# Minibinder design against RecX

The target was regulatory protein RecX from Geosporobacter, possibly a single domain of it.

Target sequence: MEEFQEAYGKALNYLSYRSRTESEMTRYLIGKEYSEEVIRKVIERLIELNYLNDYEYARRYIEITGENKALSSDMIKIHLKQKGIPSEVIKDALNALEVDELEHCIRLLKKKVKENEYLSDNQQRIKLKSYLFRKGFRMEVIHKAIDLLHKEFSKG

Starting binder: MSAEERLREFRRREREELIEELAEILGERFPRILEEAKREGWTAEQIAERLYELYGFMKELAEFFRD

This is the structural model for those sequences.
């Protein structure tokens, strides 16, 4: 009882600074030397009250950071996995949001072309493909993005 | 089991799960390059281009984890 109340108070204070994943909270409470049983109960309580929600954490990350930085799906997975979110939860969040990876790829491609590159020949295409591949996009998506932008420039 | 030992074990499991995710992401890319090369024909230039692209992605991943 007393250990639970103390751990719960610590957990609420930890959450007051920012949202946390279940993994982040568990690590924090282990580091504070609470027993496994108390930690389990605190985590369960926080989940019940919706103060911890890995799915919502992933959704917010995708909707804000993922969209703002035009991240590839693979980079999103890596970042969220590093936060300790289970792969199934990440997959569910990505599917529910229907992230438009092609649109993200086109956005980065247009930015790169505008900054000092032009679509002209095979050497430029190789350089652009390498850039987008380094950002984690799959070649199928990259090919589509380059073809679409090339078509735009040909019309204009 | 001490708190230190529990934290070390917890972090070890987290690291293992991250490595598994990376292995899956990287493991899918090489076979797809080979299948595409077969489908579109075999030129050394096309193969080299795709290998350089894969190397570039692996380099970006390495830099991500260096910090």
């Amino acid at each position: 009882m007393e250990e639970f109340q103390e751990a719960y108070g610590k957990a609420l204070n930890y959450l007051s600074y920012r949202s946390r994943t279940e993994s982040e909270m568990t690590r924090y409470l282990i580091g504070k030397e609470y027993s496994e049983e108390v930690i389990r109960k605190v985590i369960e309580r926080l989940i019940e009250l919706n103060y911890l929600n890995d799915y919502e954490y992933a959704r917010r990350y995708i909707e804000i950071t993922g969209e703002n930085k035009a991240l590839s799906s693979d980079m999103i997975k890596i970042h969220l996995k590093q936060k300790g979110i289970p792969s199934e939860v990440i997959k569910d969040a990505l599917n529910a949001l229907e992230v438009d990876e092609l649109e993200h790829c086109i956005r980065l491609l247009k930015k790169k072309v505008k900054e000092n590159e032009y679509l002209s020949d095979n050497q430029q295409r190789i350089k652009l493909k390498s850039y987008l591949f380094r950002k984690g996009f799959r070649m199928e998506v990259i090919h589509k993005a380059i073809d679409l932008l090339h078509k735009e420039f040909s019309k204009g | 089991m001490s708190a230190e030992e529990r934290l070390r074990e917890f972090r070890r499991r987290e690291r293992e799960e991250l490595i598994e995710e990376l292995a899956e992401i990287l493991g899918e890319r090489f076979p797809r390059i080979l299948e595409e090369a077969k489908r579109e024909g075999w030129t050394a230039e096309q193969i080299a281009e795709r290998l350089y692209e894969l190397y570039g992605f692996m380099k970006e991943l390495a830099e991500f984890f260096r910090d």

All structures and binding outcomes here came from prediction, and none was measured.

1. The binder was altered by F10D/L54F/F64E, and its predicted grip loosened greatly. In the starting design, binder F10 lay against target S23, T26, R27 and I30, L54 against target F133, and F64 against target I78, H79 and Q82. The mutant could not be placed reliably, perhaps because acids had replaced two rings that covered partly nonpolar surfaces. The starting design remained the parent.

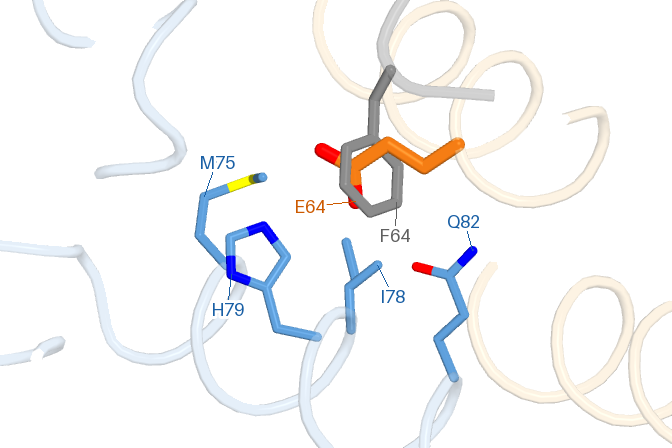
F64E laid onto the parent's pose, with the old side chain in gray, the new one in orange and target M75, I78, H79 and Q82 in blue. Here and below, any dashes link polar atoms that lie close in one sampled model; the discussion ignores those that don't recur across predictions.

2. With L7W/I25K/R29D, predicted recognition of the target deteriorated sharply, and no dependable pose emerged. Binder L7 had touched target R27 and I30, I25 had rested on target D74 and I78, and R29 had formed a salt bridge with that same D74. Reversing the charge at 29 plausibly set two acids against each other, though the other swaps may have contributed.

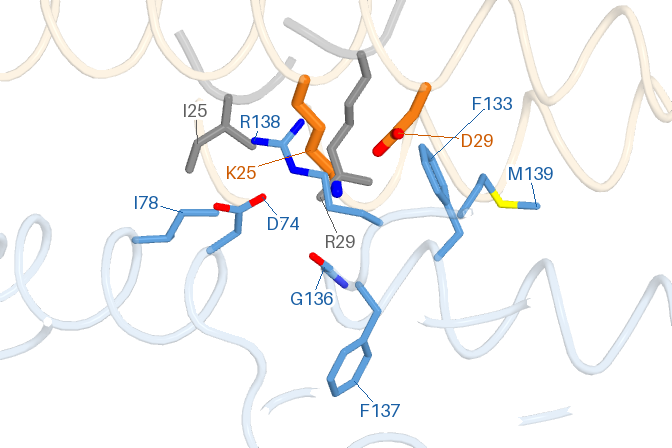
R29D and I25K with target D74, I78, G136 and R138.

3. The binder with R29Q/E53F was a far weaker predicted hit than the parent. Its placement was uncertain. Glutamine could not reproduce the salt bridge from binder R29 to target D74, and a bulky ring may have fitted poorly where binder E53 had met target S130, F133 and M139.

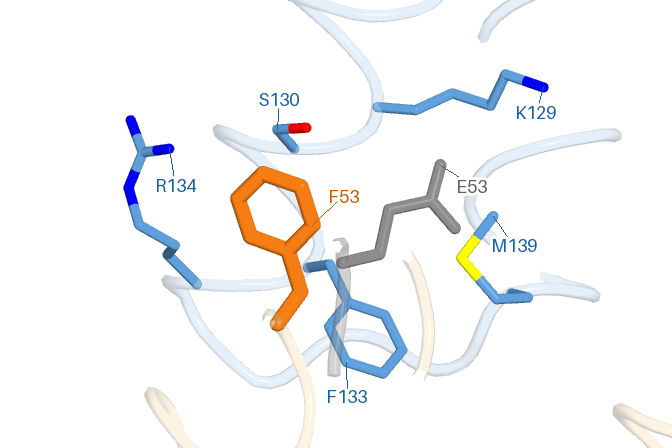
E53F laid onto the parent's pose, with target S130, F133, R134 and M139.

4. The swaps L18F/E53Q loosened the modelled grip. Binder L18, in the first helix, had leaned on target K81, while E53, in the second, had sat by target S130 and F133. Without a trustworthy pose, the added bulk at 18 could not be separated from the lost charge at 53.

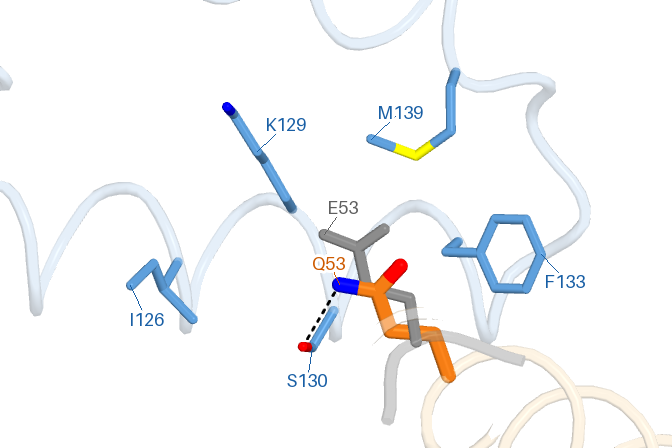
E53Q with target K129, S130, F133 and M139.

5. Once R32E/E53D was made, predicted recognition improved. Binder R32 had paired with target E140 but also stood near the positive target R138, whereas E32 lay along target R138 and M139 and hydrogen-bonded to the M139 backbone. The shorter acid, binder D53, made a hydrogen bond to target S130 and a salt bridge with target R134, which lost its bridge to binder E60. Binder E36 also paired with target K129. Better charge matching along this basic stretch probably helped, and the mutant became the parent.

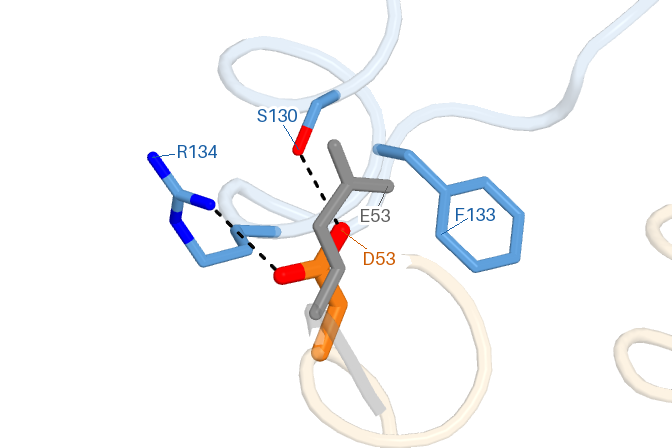
E53D with target S130, F133 and R134, the old binder laid onto the new pose.

6. The binder carrying L18Q/E32Y/D53Y was a much weaker computed hit than the parent and had no reliable pose. The tyrosines removed the acids facing target R138 and R134, while glutamine replaced a leucine beside target K81 and Q82. Lost charge pairing and crowding were both plausible causes.

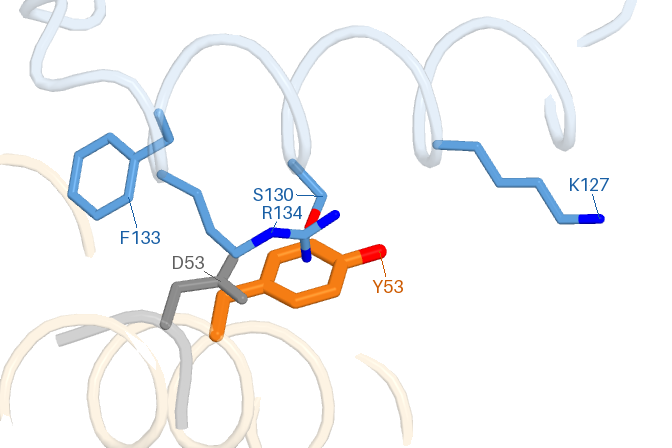
D53Y laid onto the parent's pose, with target S130, F133 and R134.

7. The binder was altered by L54F/F64D, which left its predicted grip about as it was. Binder F54 met target F133 as leucine had. Binder F64 had only grazed target Q82 in this parent, and D64 hydrogen-bonded to target H79, so there may have been little for the ring's removal to cost. Neither swap was kept.

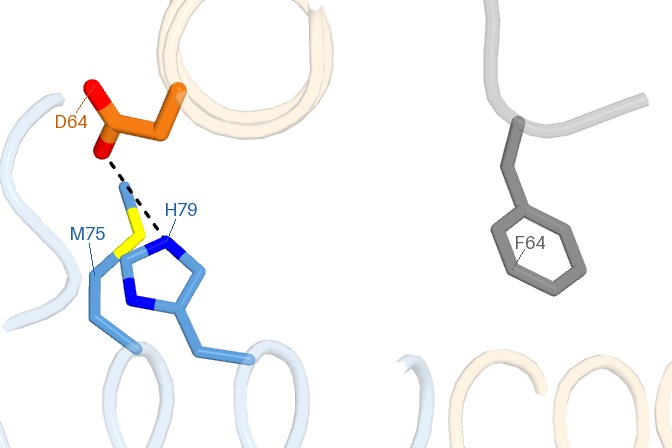
F64D with target M75 and H79, the old binder laid onto the new pose.

8. With L7Q/L22M, modelled recognition deteriorated. Binder L7 had spanned target R27 and I30, but Q7 reached only I30. Binder M22 kept leucine's contact with target I78, which binder L18 now touched too. Thinner nonpolar cover at position 7 was a reasonable explanation, although that swap was not tested alone.

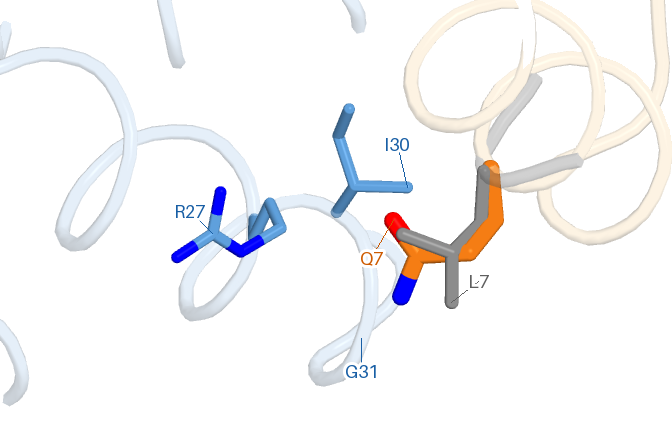
L7Q with target R27, I30 and G31.

9. The L18G/L22F mutant was a predicted hit comparable to the parent. Binder L18 had touched target K81 and Q82, while G18 scarcely reached K81, and binder F22 failed to hold leucine's contact with target I78. That these losses cost so little suggested neither leucine was a mainstay of the interface. The parent was retained.

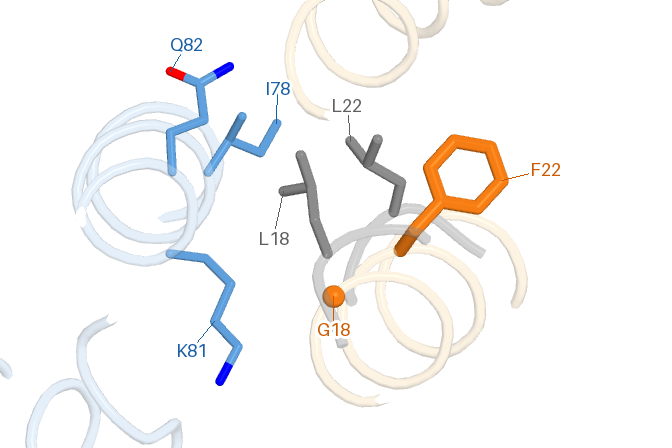
L18G and L22F with target I78, K81 and Q82.

10. The swaps E21I/E32R left the computed grip roughly unchanged. At binder position 21, isoleucine gave up a hydrogen bond to target S87 and lay against target K77 as well as K81. Binder R32 recovered its salt bridge with target E140 in place of the contacts with R138 and M139. The swaps may each have been neutral or may have cancelled out, and the pair was not carried forward.

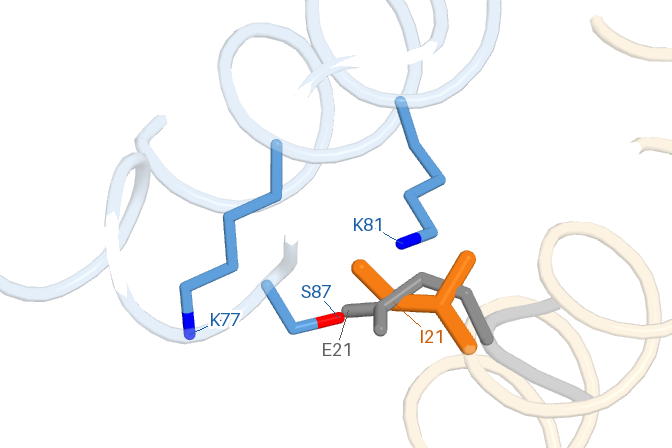
E21I with target K77, K81 and S87.

11. When E32Q/R39L/L54Y was made, predicted recognition fell steeply, and the binder's position became uncertain. Binder E32 had adjoined target R138 and M139, R39 had touched target H143, and L54 had met target F133. Mutants with arginine at 32 or phenylalanine at 54 had been tolerated, so neither losing the acid nor gaining a ring was an obvious explanation.

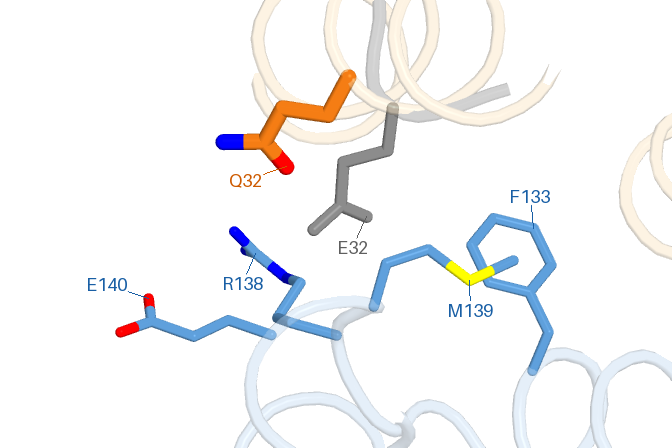
E32Q laid onto the parent's pose, with target R138, M139 and E140.

12. The binder with L18R/L61M/F64V was a far stronger predicted hit than the parent. Binder R18 hydrogen-bonded to the backbone of target Q82, despite lying near the positive target R27. Binder M61 reached target I78, where L61 had made no lasting contact, and V64 nestled against target I78, H79 and Q82, where F64 had only brushed Q82. Together the swaps appeared to fit this target helix more closely, even though binder L22 lost touch with it. All three passed into the new parent.

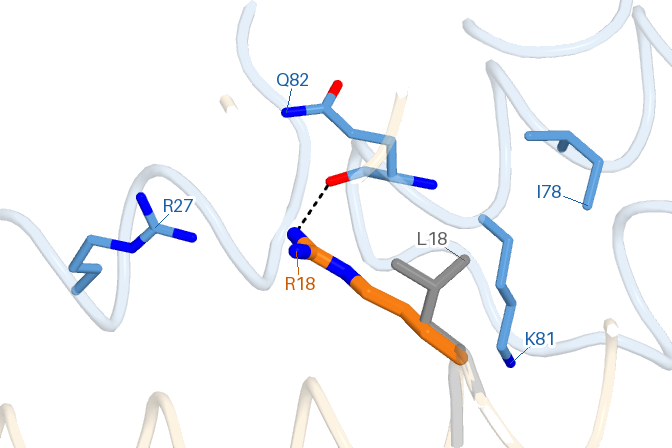
L18R with target R27, I78, K81 and Q82.

13. The binder was altered by R18K/E21R/D67P, and its expected grip loosened greatly, leaving no credible pose. Lysine may have been unable to copy the bond from binder R18 to the target Q82 backbone, and arginine at 21 brought positive charge to a site beside target K81. Binder D67, at the chain's end, had only skimmed target Q82.

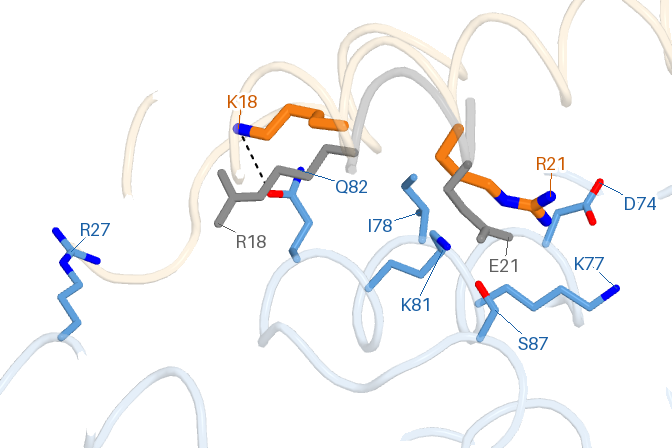
E21R and R18K with target R27, K77, K81, Q82 and S87.

14. With I25L/R50Q, predicted recognition deteriorated. Binder L25 touched target D74 and I78 just as isoleucine had. Binder position 50 moved from target F133 to M139, and binder F57 lost contact with target K135. The long arginine may have covered the F133 ring better, but the contacts did not settle which swap was responsible.

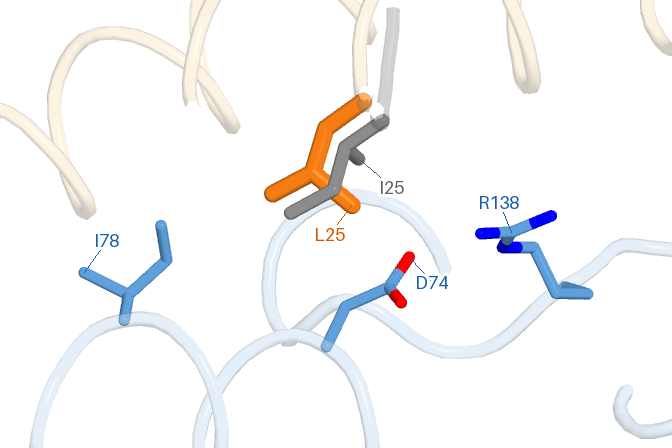
I25L with target D74, I78 and R138.

15. The F10T/I25L/R29A mutant was a far weaker modelled hit than the parent and could not be positioned with confidence. Binder R29 had bridged to target D74 and hydrogen-bonded to the backbone of target G136 and F137, neither of which an alanine side chain could do. Threonine also offered much less surface than binder F10 to target S23, T26, R27 and I30. Either loss could have mattered, as could the repeated I25L.

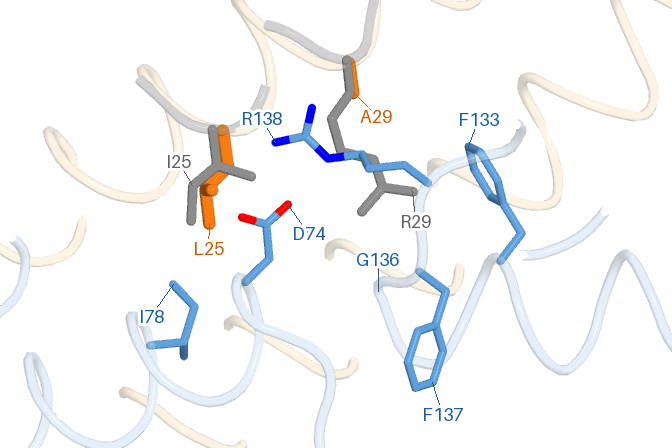
R29A and I25L laid onto the parent's pose, with target D74, I78, G136 and F137.

16. The swaps E21I/F57L tightened the predicted grip. Binder I21 again traded the hydrogen bond to target S87 for a seat against target K77 and K81, presumably on their hydrocarbon stems. Binder L57 kept the contacts with target R134 and G136 but gave up those with D74, M75 and K135, while binder M61 spread onto target D74 and M75. The smaller leucine may have made room for the methionine, though neither swap was tested alone. This mutant became the parent.

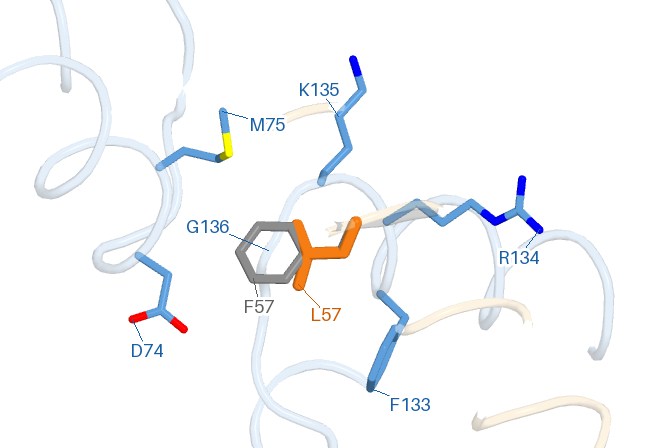
F57L with target D74, M75, R134, K135 and G136.

17. Once R18L/V64F was made, computed recognition deteriorated sharply. Binder L18 touched target K81 but lacked arginine's bond to the target Q82 backbone. Binder F64 still met target I78, H79 and Q82, and its backbone even gained a hydrogen bond to Q82. Elsewhere, binder I21 slipped off target K77 and binder W42 off target M139. The result supported R18 and V64 as a pair, although the contacts only partly explained so large a drop.

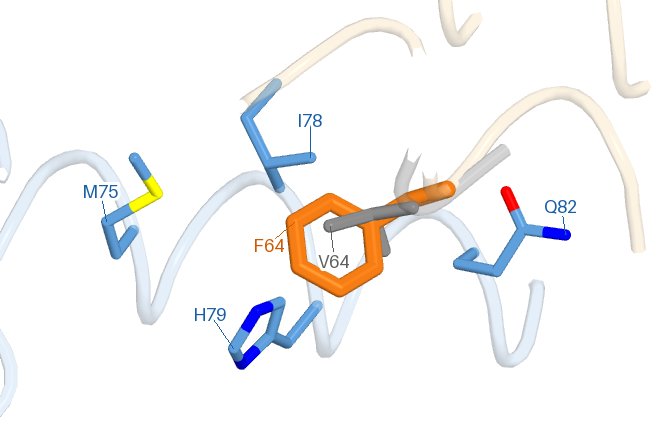
V64F with target M75, I78, H79 and Q82.

18. The binder with R18L/R29D was a much weaker predicted hit than the parent, with no dependable placement. Both binder arginines had donated hydrogen bonds to the target backbone, R18 at Q82 and R29 at G136 and F137. Neither replacement could do so, and aspartate would probably have repelled target D74 as well.

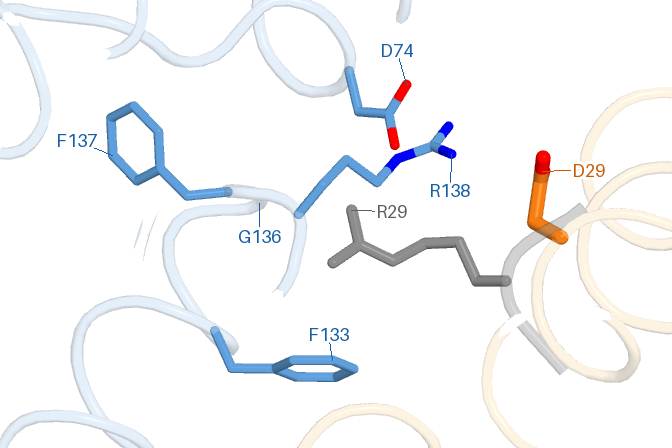
R29D laid onto the parent's pose, with target D74, G136, F137 and R138.

19. The binder was altered by A3S/E24W/L57G, and its modelled grip loosened greatly. Binder S3 touched target E33 as alanine had, but W24 forfeited a salt bridge with target K91 and found no stable partner. Binder G57 hardly reached target R134, where leucine had covered both R134 and G136. Glycine may also have destabilized the second helix.

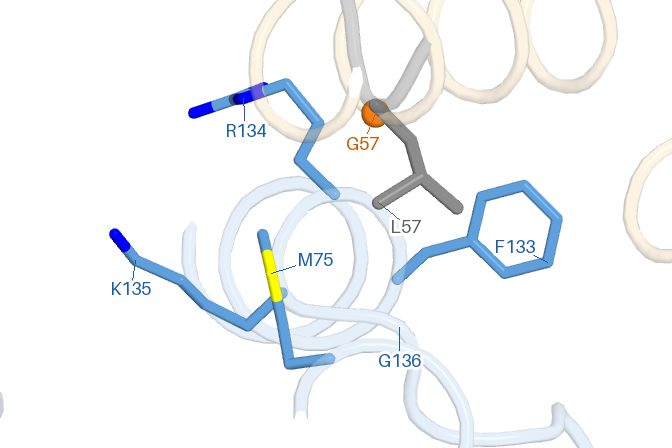
L57G with target M75, F133, R134 and G136.

The best design overall was mutant 16, which carried L18R/E21I/R32E/E53D/F57L/L61M/F64V relative to the start. It was predicted to bind far better than the starting design, and its interface was modelled with confidence.

Final binder: MSAEERLREFRRREREERIEILAEILGERFPEILEEAKREGWTAEQIAERLYDLYGLMKEMAEVFRD

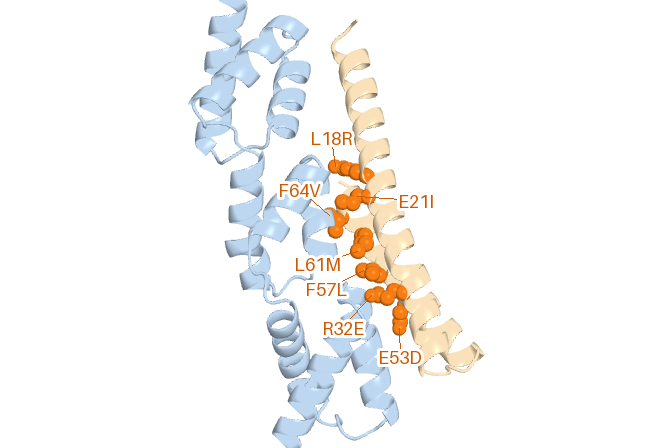
The whole final complex, with the target in pale blue, the binder in pale orange and the side chains that differ from the start as orange spheres.

Along the binder's first helix, the predictions favored nonpolar L7 and F10 against the target surface from S23 to I30, and isoleucines at 21 and 25 against target D74, K77, I78 and K81. They favored arginine at 18, reaching the target Q82 backbone, and at 29, linking target D74 to the backbone of G136 and F137. Every mutant that replaced R29 fared far worse, though each also carried other swaps. Binder acids at 14, 17, 24 and 28 paired with target R27, K81, K91 and R138, while position 32 appeared to accept either charge.

Along the second helix, they favored a short acid at 53 for target S130 and R134, with binder R50 and L54 covering target F133. Moderately sized nonpolar side chains completed the interface: binder L57 by target R134 and G136, M61 by target M75 and I78, and V64 by target I78, H79 and Q82. The swaps to avoid, all judged from predictions on combined mutants, were aromatic rings at binder position 53, polar replacements at 7 or 10, positive charge at 21 or 25, glycine at 57 and any replacement of R29.